Mutating an antibody Fv against the exodeoxyribonuclease 7 small subunit

The target is the exodeoxyribonuclease 7 small subunit from Actinomycetes: MSTPEPTAEPTQTYEQAREELADVVRRLEAGGLTLEESLALWERGEQLAELCQHWLDRARERLAAAAPTDD

The starting Fv, with each chain numbered sequentially: VH: QVQLKQSDAELVKPGASVKISCKASGYSITSYALHWVKQKPEQGLDWIGYIILALGTTKYNEKFKDKVTLTADKSSSTASMHLNSLTSEDSAVYFCKRGKLAFEYWGQGTTLTVSS VL: DILMTQSHKFMSTSVGDRVSITCKASQDINIFFAWYQQKPGRSPKVLIYSASSRHTGVPDRFTGSGSGTDFTLTISNVQSEDLTDYFCQQKFSYPLTFGVGTKLELK

The two are predicted to dock like this:
Amino acid sequence: MSTPEPTAEPTQTYEQAREELADVVRRLEAGGLTLEESLALWERGEQLAELCQHWLDRARERLAAAAPTDD
Amino acid sequence: QVQLKQSDAELVKPGASVKISCKASGYSITSYALHWVKQKPEQGLDWIGYIILALGTTKYNEKFKDKVTLTADKSSSTASMHLNSLTSEDSAVYFCKRGKLAFEYWGQGTTLTVSS
Amino acid sequence: DILMTQSHKFMSTSVGDRVSITCKASQDINIFFAWYQQKPGRSPKVLIYSASSRHTGVPDRFTGSGSGTDFTLTISNVQSEDLTDYFCQQKFSYPLTFGVGTKLELK
Repeated sequence: MSTPEPTAEPTQTYEQAREELADVVRRLEAGGLTLEESLALWERGEQLAELCQHWLDRARERLAAAAPTDD
Repeated sequence: QVQLKQSDAELVKPGASVKISCKASGYSITSYALHWVKQKPEQGLDWIGYIILALGTTKYNEKFKDKVTLTADKSSSTASMHLNSLTSEDSAVYFCKRGKLAFEYWGQGTTLTVSS
Repeated sequence: DILMTQSHKFMSTSVGDRVSITCKASQDINIFFAWYQQKPGRSPKVLIYSASSRHTGVPDRFTGSGSGTDFTLTISNVQSEDLTDYFCQQKFSYPLTFGVGTKLELK
């Protein structure tokens, strides 16, 4: 029995991260949160935006690898 | 083009206070935190805290919470860092930075020298 | 606080070589990790964000890899301008923390 190696890939898909980010935005806009709750939610939103960008970067890399390089 | 322009170098005496500013241009400030980082000569980087310019909301590294106050002026897109009760340990280069991922930008740094 | 450890403060190499700089996090930080380059008297410049993505304008010879706790910056075909300081940073939890740096020197 062996331990799996750490992966470079996030566990959430682009769609999952984007949907959670939309929810974070809705909750921040609705108001009624304490300062602490708002900061935690904003910080989670920053992470989700990074996950979304990671998946977009991966998609761009896959498209570039499938096409002839321009040189 | 996104630019972060910091105020000029400061030479101050121990016990004084100083304000270091960071003016942002070329982007909307509402979505991003502006972070402050301290670098002493021959040493690494210490994260000081952030401010969300549109909201004025701040978070501080506990190490700096009694030394530093972060403020923002939304109308001028300028953030400021106020350091109080200066000692020689506060002599450093201070950076503001904003954005993340492919769009991270740093100010040029502000050198603070605290000398008697 | 999450400790970021760069095991080598100094590394020697030659122009044209391949070198790898490592950084370990004291806990799993997923991909919320960046590499910075800093030349004397200048601001840090982000090279790699999200563990493996190159920032705008960063040459292909810079490659970031790893996730979780073990991260590597690989510089292929080292150039003379690459002989400077490199810092890692975690962006997973506050306070944000940096490694102490690795200085890449001419052998």

Every structure and outcome here is a prediction from a structural model, and none has been verified by measurement.

What happens if we mutate light-chain serine 53 to proline in CDR-L2 and light-chain tyrosine 94 to leucine in CDR-L3?

Result: The variant is predicted to bind more weakly, so the starting design remains the parent, the best design so far. Both mutations remove a hydroxyl, and proline also restricts the backbone. Neither Fv has a reliable placement on the target, however, so no particular contact can be blamed.

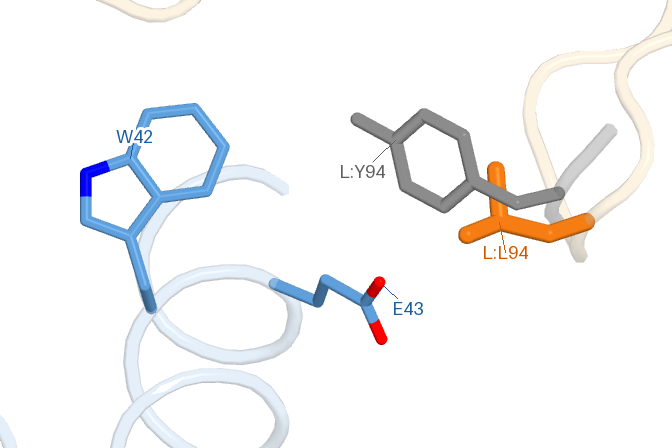
Light-chain tyrosine 94 to leucine near target Trp42 and Glu43, with the old side chain gray, the new one orange and target residues blue. Each close-up shows one of several predicted models, with close polar atoms joined by dashes; some don't hold up in repeat predictions, and the text doesn't count them.

What about heavy-chain lysine 59 to leucine in CDR-H2, together with light-chain phenylalanine 32 to tyrosine in CDR-L1?

Result: This is a predicted loss, and the parent stays. One mutation removes a positive charge and the other adds a hydroxyl to a ring, but the docking is too uncertain to say which matters.

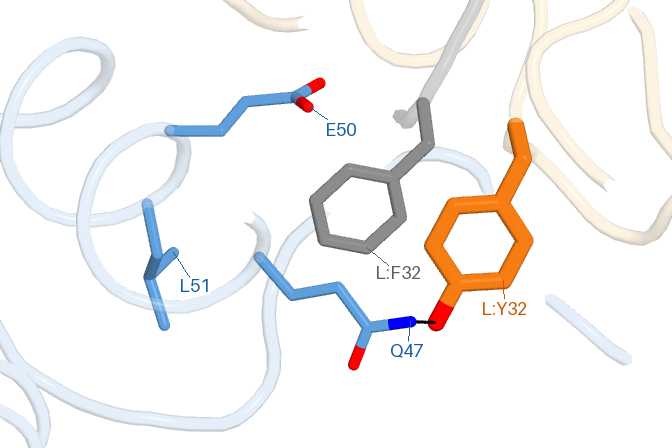
Light-chain phenylalanine 32 to tyrosine, with target Gln47, Glu50 and Leu51.

How does the Fv respond to mutating heavy-chain lysine 100 to phenylalanine in CDR-H3?

Result: Predicted binding is about the same, and the mutation is not kept. With either a flexible cation or an aromatic ring here, the Fv finds no definite site.

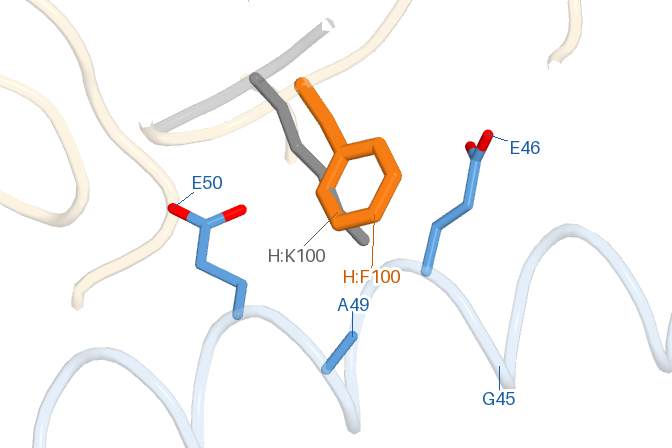
Heavy-chain lysine 100 to phenylalanine, with target Gly45, Glu46, Ala49 and Glu50.

What follows from heavy-chain threonine 58 to valine in CDR-H2?

Result: Modelled binding is essentially unchanged, so threonine stays. Valine keeps the branched shape while replacing a hydroxyl with a methyl, and the complex remains unsettled.

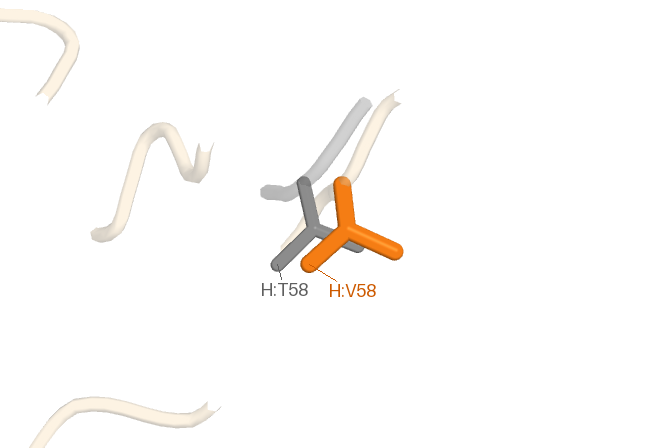
Heavy-chain threonine 58 to valine, with no target residue near enough to draw.

What if we mutate light-chain serine 50 to lysine in CDR-L2?

Result: Weaker binding is predicted, and the variant is dropped. A small polar side chain becomes long and charged, but there are no trustworthy contacts to explain the cost.

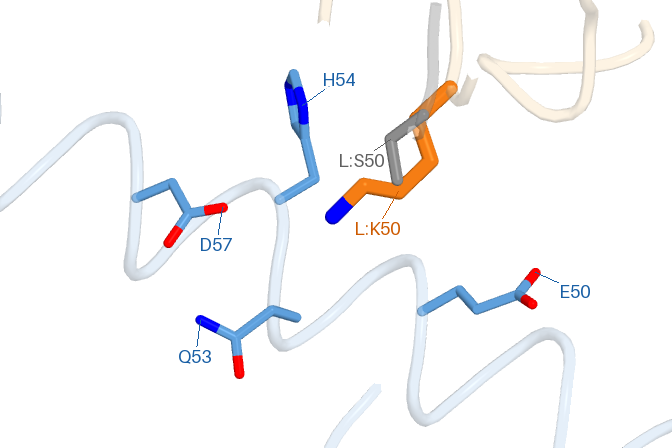
Light-chain serine 50 to lysine, with target Glu50, Gln53, His54 and Asp57.

In the same loop, what do light-chain serine 50 to leucine and serine 53 to glycine do together?

Result: The pair brings a predicted loss, and both serines are retained. Leucine adds nonpolar bulk and glycine loosens the backbone, though neither effect can be tied to an interface this poorly defined.

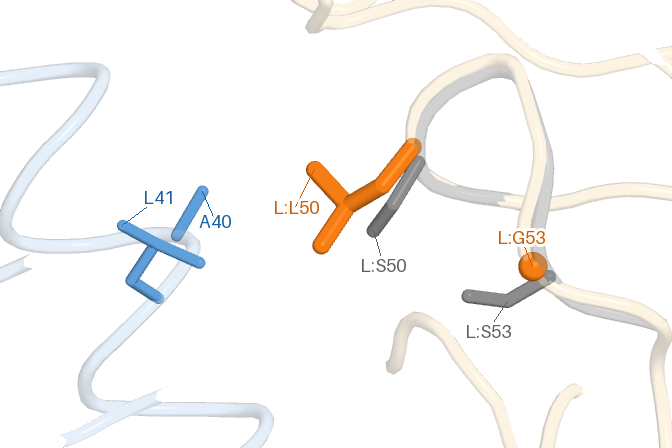
Light-chain serine 50 to leucine and serine 53 to glycine, with target Ala40 and Leu41 and the old binder laid onto the new pose.

How about heavy-chain threonine 58 to isoleucine in CDR-H2 with light-chain isoleucine 31 to glutamate in CDR-L1?

Result: This Fv is predicted to bind more weakly and is set aside. The heavy chain gains hydrophobic surface while the light chain trades some for a negative charge. Without a dependable complex, the cause stays open.

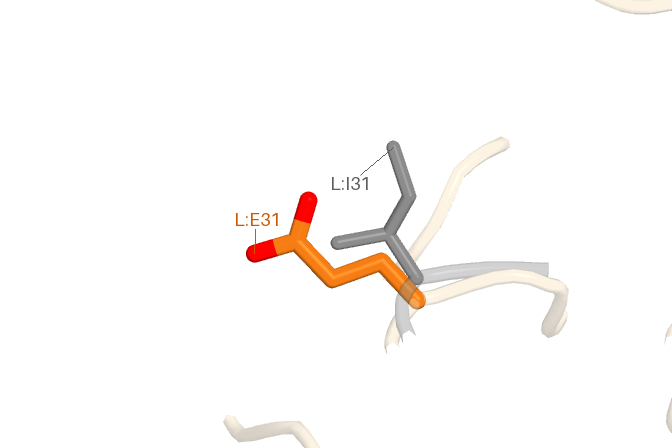
Light-chain isoleucine 31 to glutamate, with the old binder laid onto the new pose and no target residue near enough to draw.

What would you expect from light-chain tyrosine 49 to glutamate, in the framework beside CDR-L2?

Result: It is a predicted loss, so tyrosine remains. A broad ring gives way to a smaller acidic group, but the placement is again too doubtful to supply a reason.

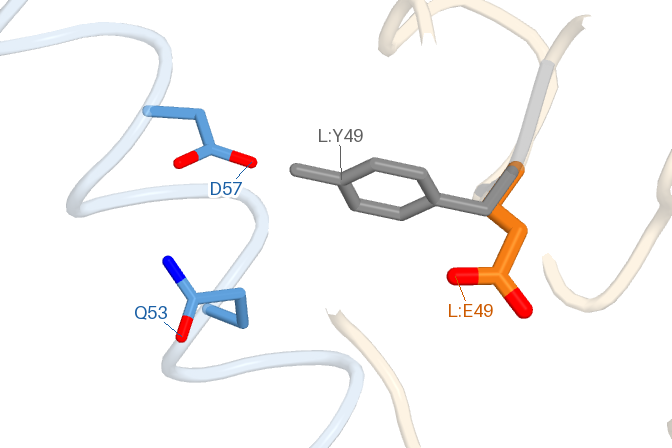
Light-chain tyrosine 49 to glutamate, with target Gln53 and Asp57.

What comes of heavy-chain alanine 33 to proline in CDR-H1, plus light-chain phenylalanine 32 to leucine in CDR-L1?

Result: Predicted binding weakens, and the starting design is still the parent. Proline could distort its loop and leucine offers less flat surface than phenylalanine, but no reliable contacts support either idea.

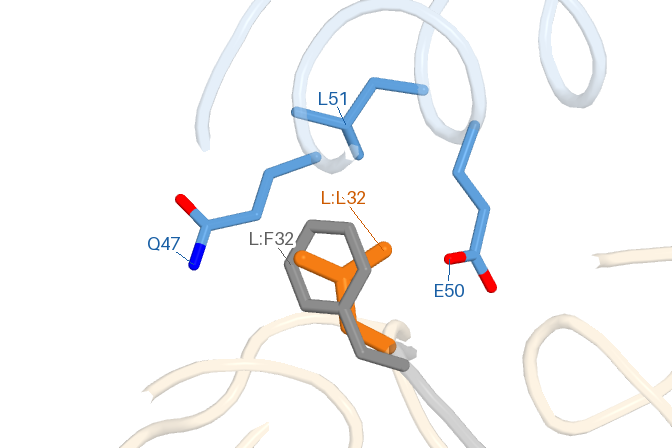
Light-chain phenylalanine 32 to leucine, with target Gln47, Glu50 and Leu51.

What happens with heavy-chain lysine 100 to arginine in CDR-H3 and light-chain lysine 91 to alanine in CDR-L3?

Result: The variant is predicted to bind more tightly and becomes the parent. Where there was no settled complex, heavy-chain Arg100 now lies against target Glu46 and forms salt bridges with Glu46 and Glu50. Light-chain Ala91 makes no consistent target contact.

These glutamates sit about a helical turn apart, and arginine's broad guanidinium group may span them better than lysine's single amino group. Removing light-chain Lys91 might also relieve crowding or charge repulsion between the loops. Because the mutations arrive together, neither can take the credit alone.

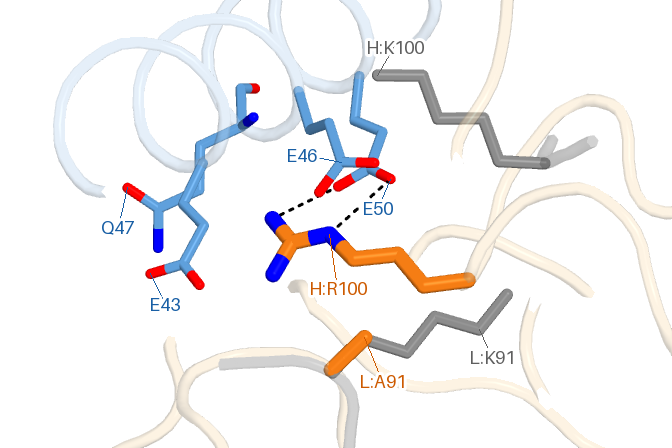
Heavy-chain lysine 100 to arginine and light-chain lysine 91 to alanine, with target Glu43, Glu46, Gln47 and Glu50 and the old binder laid onto the new pose.

On this parent, what do heavy-chain isoleucine 52 to valine in CDR-H2 and heavy-chain alanine 102 to lysine in CDR-H3 do?

Result: They cause a large predicted loss and are not carried forward. In the parent, heavy-chain Ile52 rests on target Trp42, and heavy-chain Ala102 only grazes target Glu50. The variant no longer docks in a well-defined way, which hides the part each mutation plays.

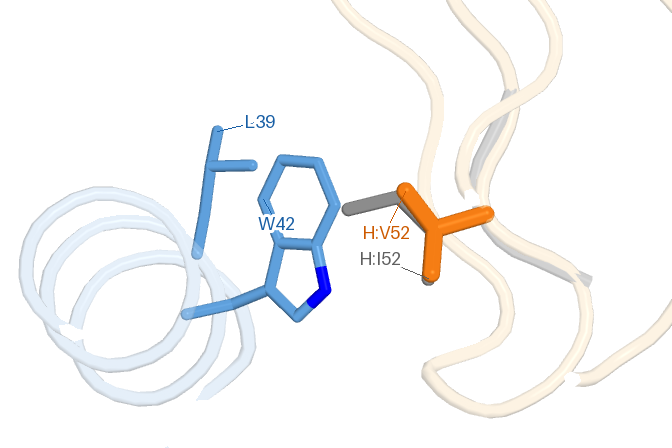
Heavy-chain isoleucine 52 to valine within the double mutant, with target Leu39 and Trp42.

And what does heavy-chain isoleucine 52 to valine do alone?

Result: There is little predicted change, and the parent stands. Valine is one carbon smaller yet still meets target Trp42, while heavy-chain Arg100 and light-chain Phe32 pick up packing against target Glu50. The preceding loss therefore seems to involve heavy-chain Lys102, alone or combined with the valine.

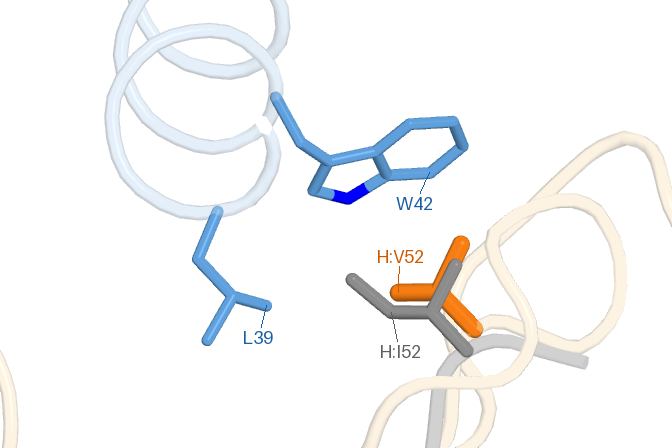
Heavy-chain isoleucine 52 to valine alone, with target Leu39 and Trp42.

What if heavy-chain alanine 102 to lysine is paired with heavy-chain threonine 57 to leucine in CDR-H2?

Result: This is a predicted gain, and both mutations enter the parent. Heavy-chain Thr57 touched target Leu35 and Leu39, whereas Leu57 sits against Ser38 and Leu39. Heavy-chain Lys102 lies along target Gln53, replacing alanine's faint contact with Glu50. Elsewhere in the heavy chain, Ala33 gains contact with target Trp42 and Lys59 with target Glu43, while Phe103 leaves target Gln53.

Leucine plausibly suits the nonpolar patch around target Leu39, although its contribution is not isolated. Lysine at heavy-chain 102 has now appeared in both a loss and a gain, so its effect seems to depend on the accompanying residues.

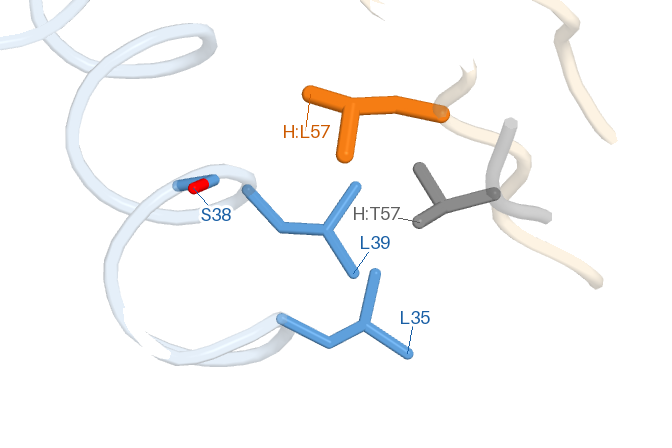
Heavy-chain threonine 57 to leucine, with target Leu35, Ser38 and Leu39.

What is the effect of heavy-chain leucine 101 to glycine in CDR-H3?

Result: Tighter binding is predicted, and glycine is carried forward. The leucine pressed against target Glu50, while glycine has no lasting target contact, so the contacts alone do not explain the gain. Perhaps a bulky nonpolar group is a poor neighbor for that carboxylate, or glycine lets the loop bend more comfortably between heavy-chain Arg100 and Lys102.

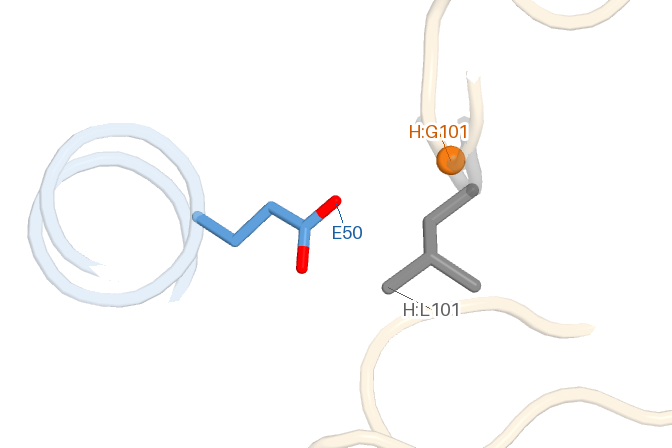
Heavy-chain leucine 101 to glycine, with target Glu50.

How does the parent respond to light-chain isoleucine 31 to valine in CDR-L1 and light-chain serine 52 to glutamine in CDR-L2?

Result: The variant is predicted to bind far more weakly and is discarded. Light-chain Ile31 reached target Pro10, Leu51 and His54, but valine keeps only His54. Light-chain Gln52 leans on target Arg58, where serine had no regular partner, and light-chain Ser50 gains a hydrogen bond to target Glu50. A reasonable inference is that the new polar contacts cannot repay the lost hydrophobic packing, though glutamine may carry a cost of its own.

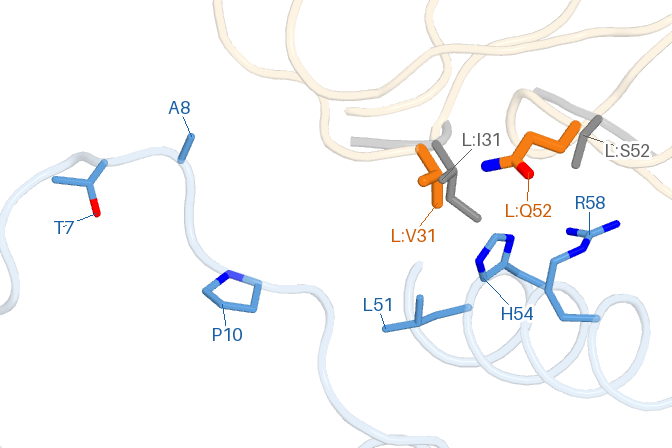
Light-chain isoleucine 31 to valine and serine 52 to glutamine, with target residues including Pro10, Leu51, His54 and Arg58.

What happens if we mutate heavy-chain arginine 100 to phenylalanine in CDR-H3?

Result: A large predicted loss follows, so arginine stays. Phenylalanine cannot form arginine's salt bridges to target Glu46 and Glu50, and the Fv loses its defined placement. The same ring made little difference when it replaced lysine in the starting design, probably because there was no established interface to lose.

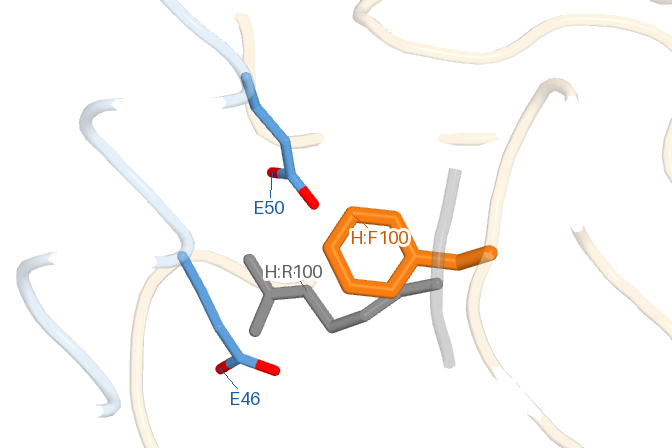
Heavy-chain arginine 100 to phenylalanine, with target Glu46 and Glu50 and the variant laid onto the parent's pose.

What does heavy-chain isoleucine 52 to valine do in the current parent?

Result: The variant is predicted to bind more tightly, and valine is kept. Like isoleucine, it rests against target Trp42. Around it, heavy-chain Leu55 gains contact with target Leu28 and heavy-chain Leu57 with Trp42, while heavy-chain Lys59 stops packing against target Glu43, though it forms a salt bridge there.

The smaller side chain may let the neighboring leucines settle closer to the target. That would fit its neutral showing when heavy-chain position 57 was threonine, although CDR-H3 has also changed since then.

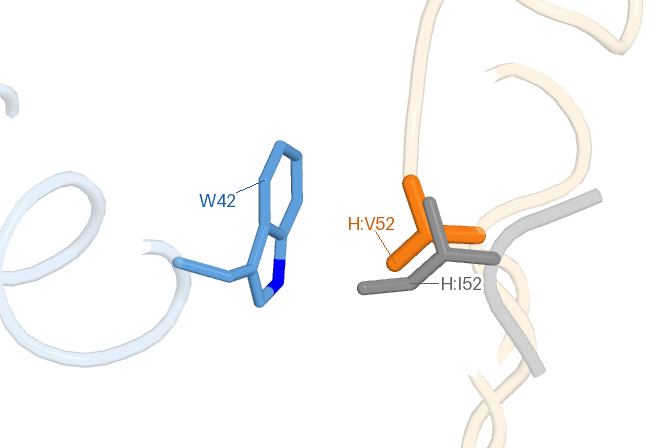
Heavy-chain isoleucine 52 to valine, with target Trp42.

This variant is the best design overall: VH: QVQLKQSDAELVKPGASVKISCKASGYSITSYALHWVKQKPEQGLDWIGYIVLALGLTKYNEKFKDKVTLTADKSSSTASMHLNSLTSEDSAVYFCKRGRGKFEYWGQGTTLTVSS VL: DILMTQSHKFMSTSVGDRVSITCKASQDINIFFAWYQQKPGRSPKVLIYSASSRHTGVPDRFTGSGSGTDFTLTISNVQSEDLTDYFCQQAFSYPLTFGVGTKLELK

It is predicted to bind far more tightly than the start, with a confidently modelled interface. It carries heavy-chain Val52, Leu57, Arg100, Gly101 and Lys102, and light-chain Ala91.

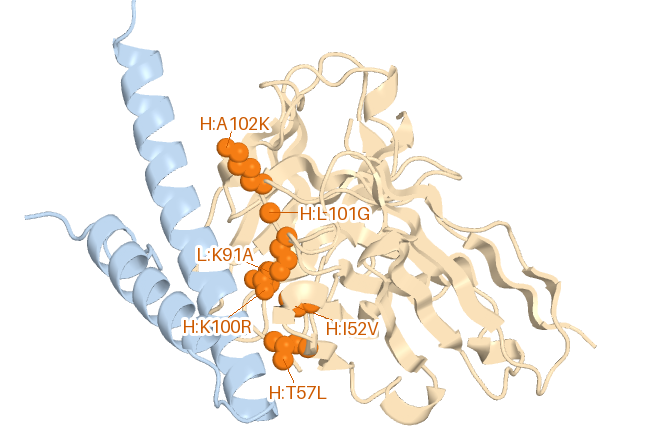
The whole final complex, with the target pale blue, the binder pale orange and side chains that differ from the start as orange spheres.

So what does this target want from a binder? The predictions favor arginine at heavy-chain 100, facing target Glu46 and Glu50, with glycine beside it at 101. They also favor a fitted nonpolar surface around target Leu28, Leu39 and Trp42, supplied by heavy-chain Ala33, Tyr50, Val52, Leu55 and Leu57. At its edge, target Glu43 takes a hydrogen bond from heavy-chain Tyr50 and a salt bridge from heavy-chain Lys59.

On the light chain, the favored design sets hydrophobic Ile31 against target Pro10, Leu51 and His54, and aromatic Phe32 against target Gln47, Glu50 and Leu51. Hydroxyl-bearing residues supply hydrogen bonds: light-chain Tyr49, Ser52 and Ser53 to the patch formed by target Asp57 and Arg58, light-chain Tyr94 to target Glu46, and light-chain Ser67 to the backbone of target Ala8. These roles are read from the modelled complex, and none is tested singly on it.

The predictions argue against replacing heavy-chain Arg100 with a nonpolar ring, keeping leucine at heavy-chain 101, or shortening light-chain Ile31 while enlarging Ser52. Heavy-chain Lys102 calls for caution, since it sits near the like charge of target Arg60 and appears in a gain only with heavy-chain Leu57 present. Valine at heavy-chain 52 likewise helps only after the nearby residues have changed, so the predictions favor choosing these positions together.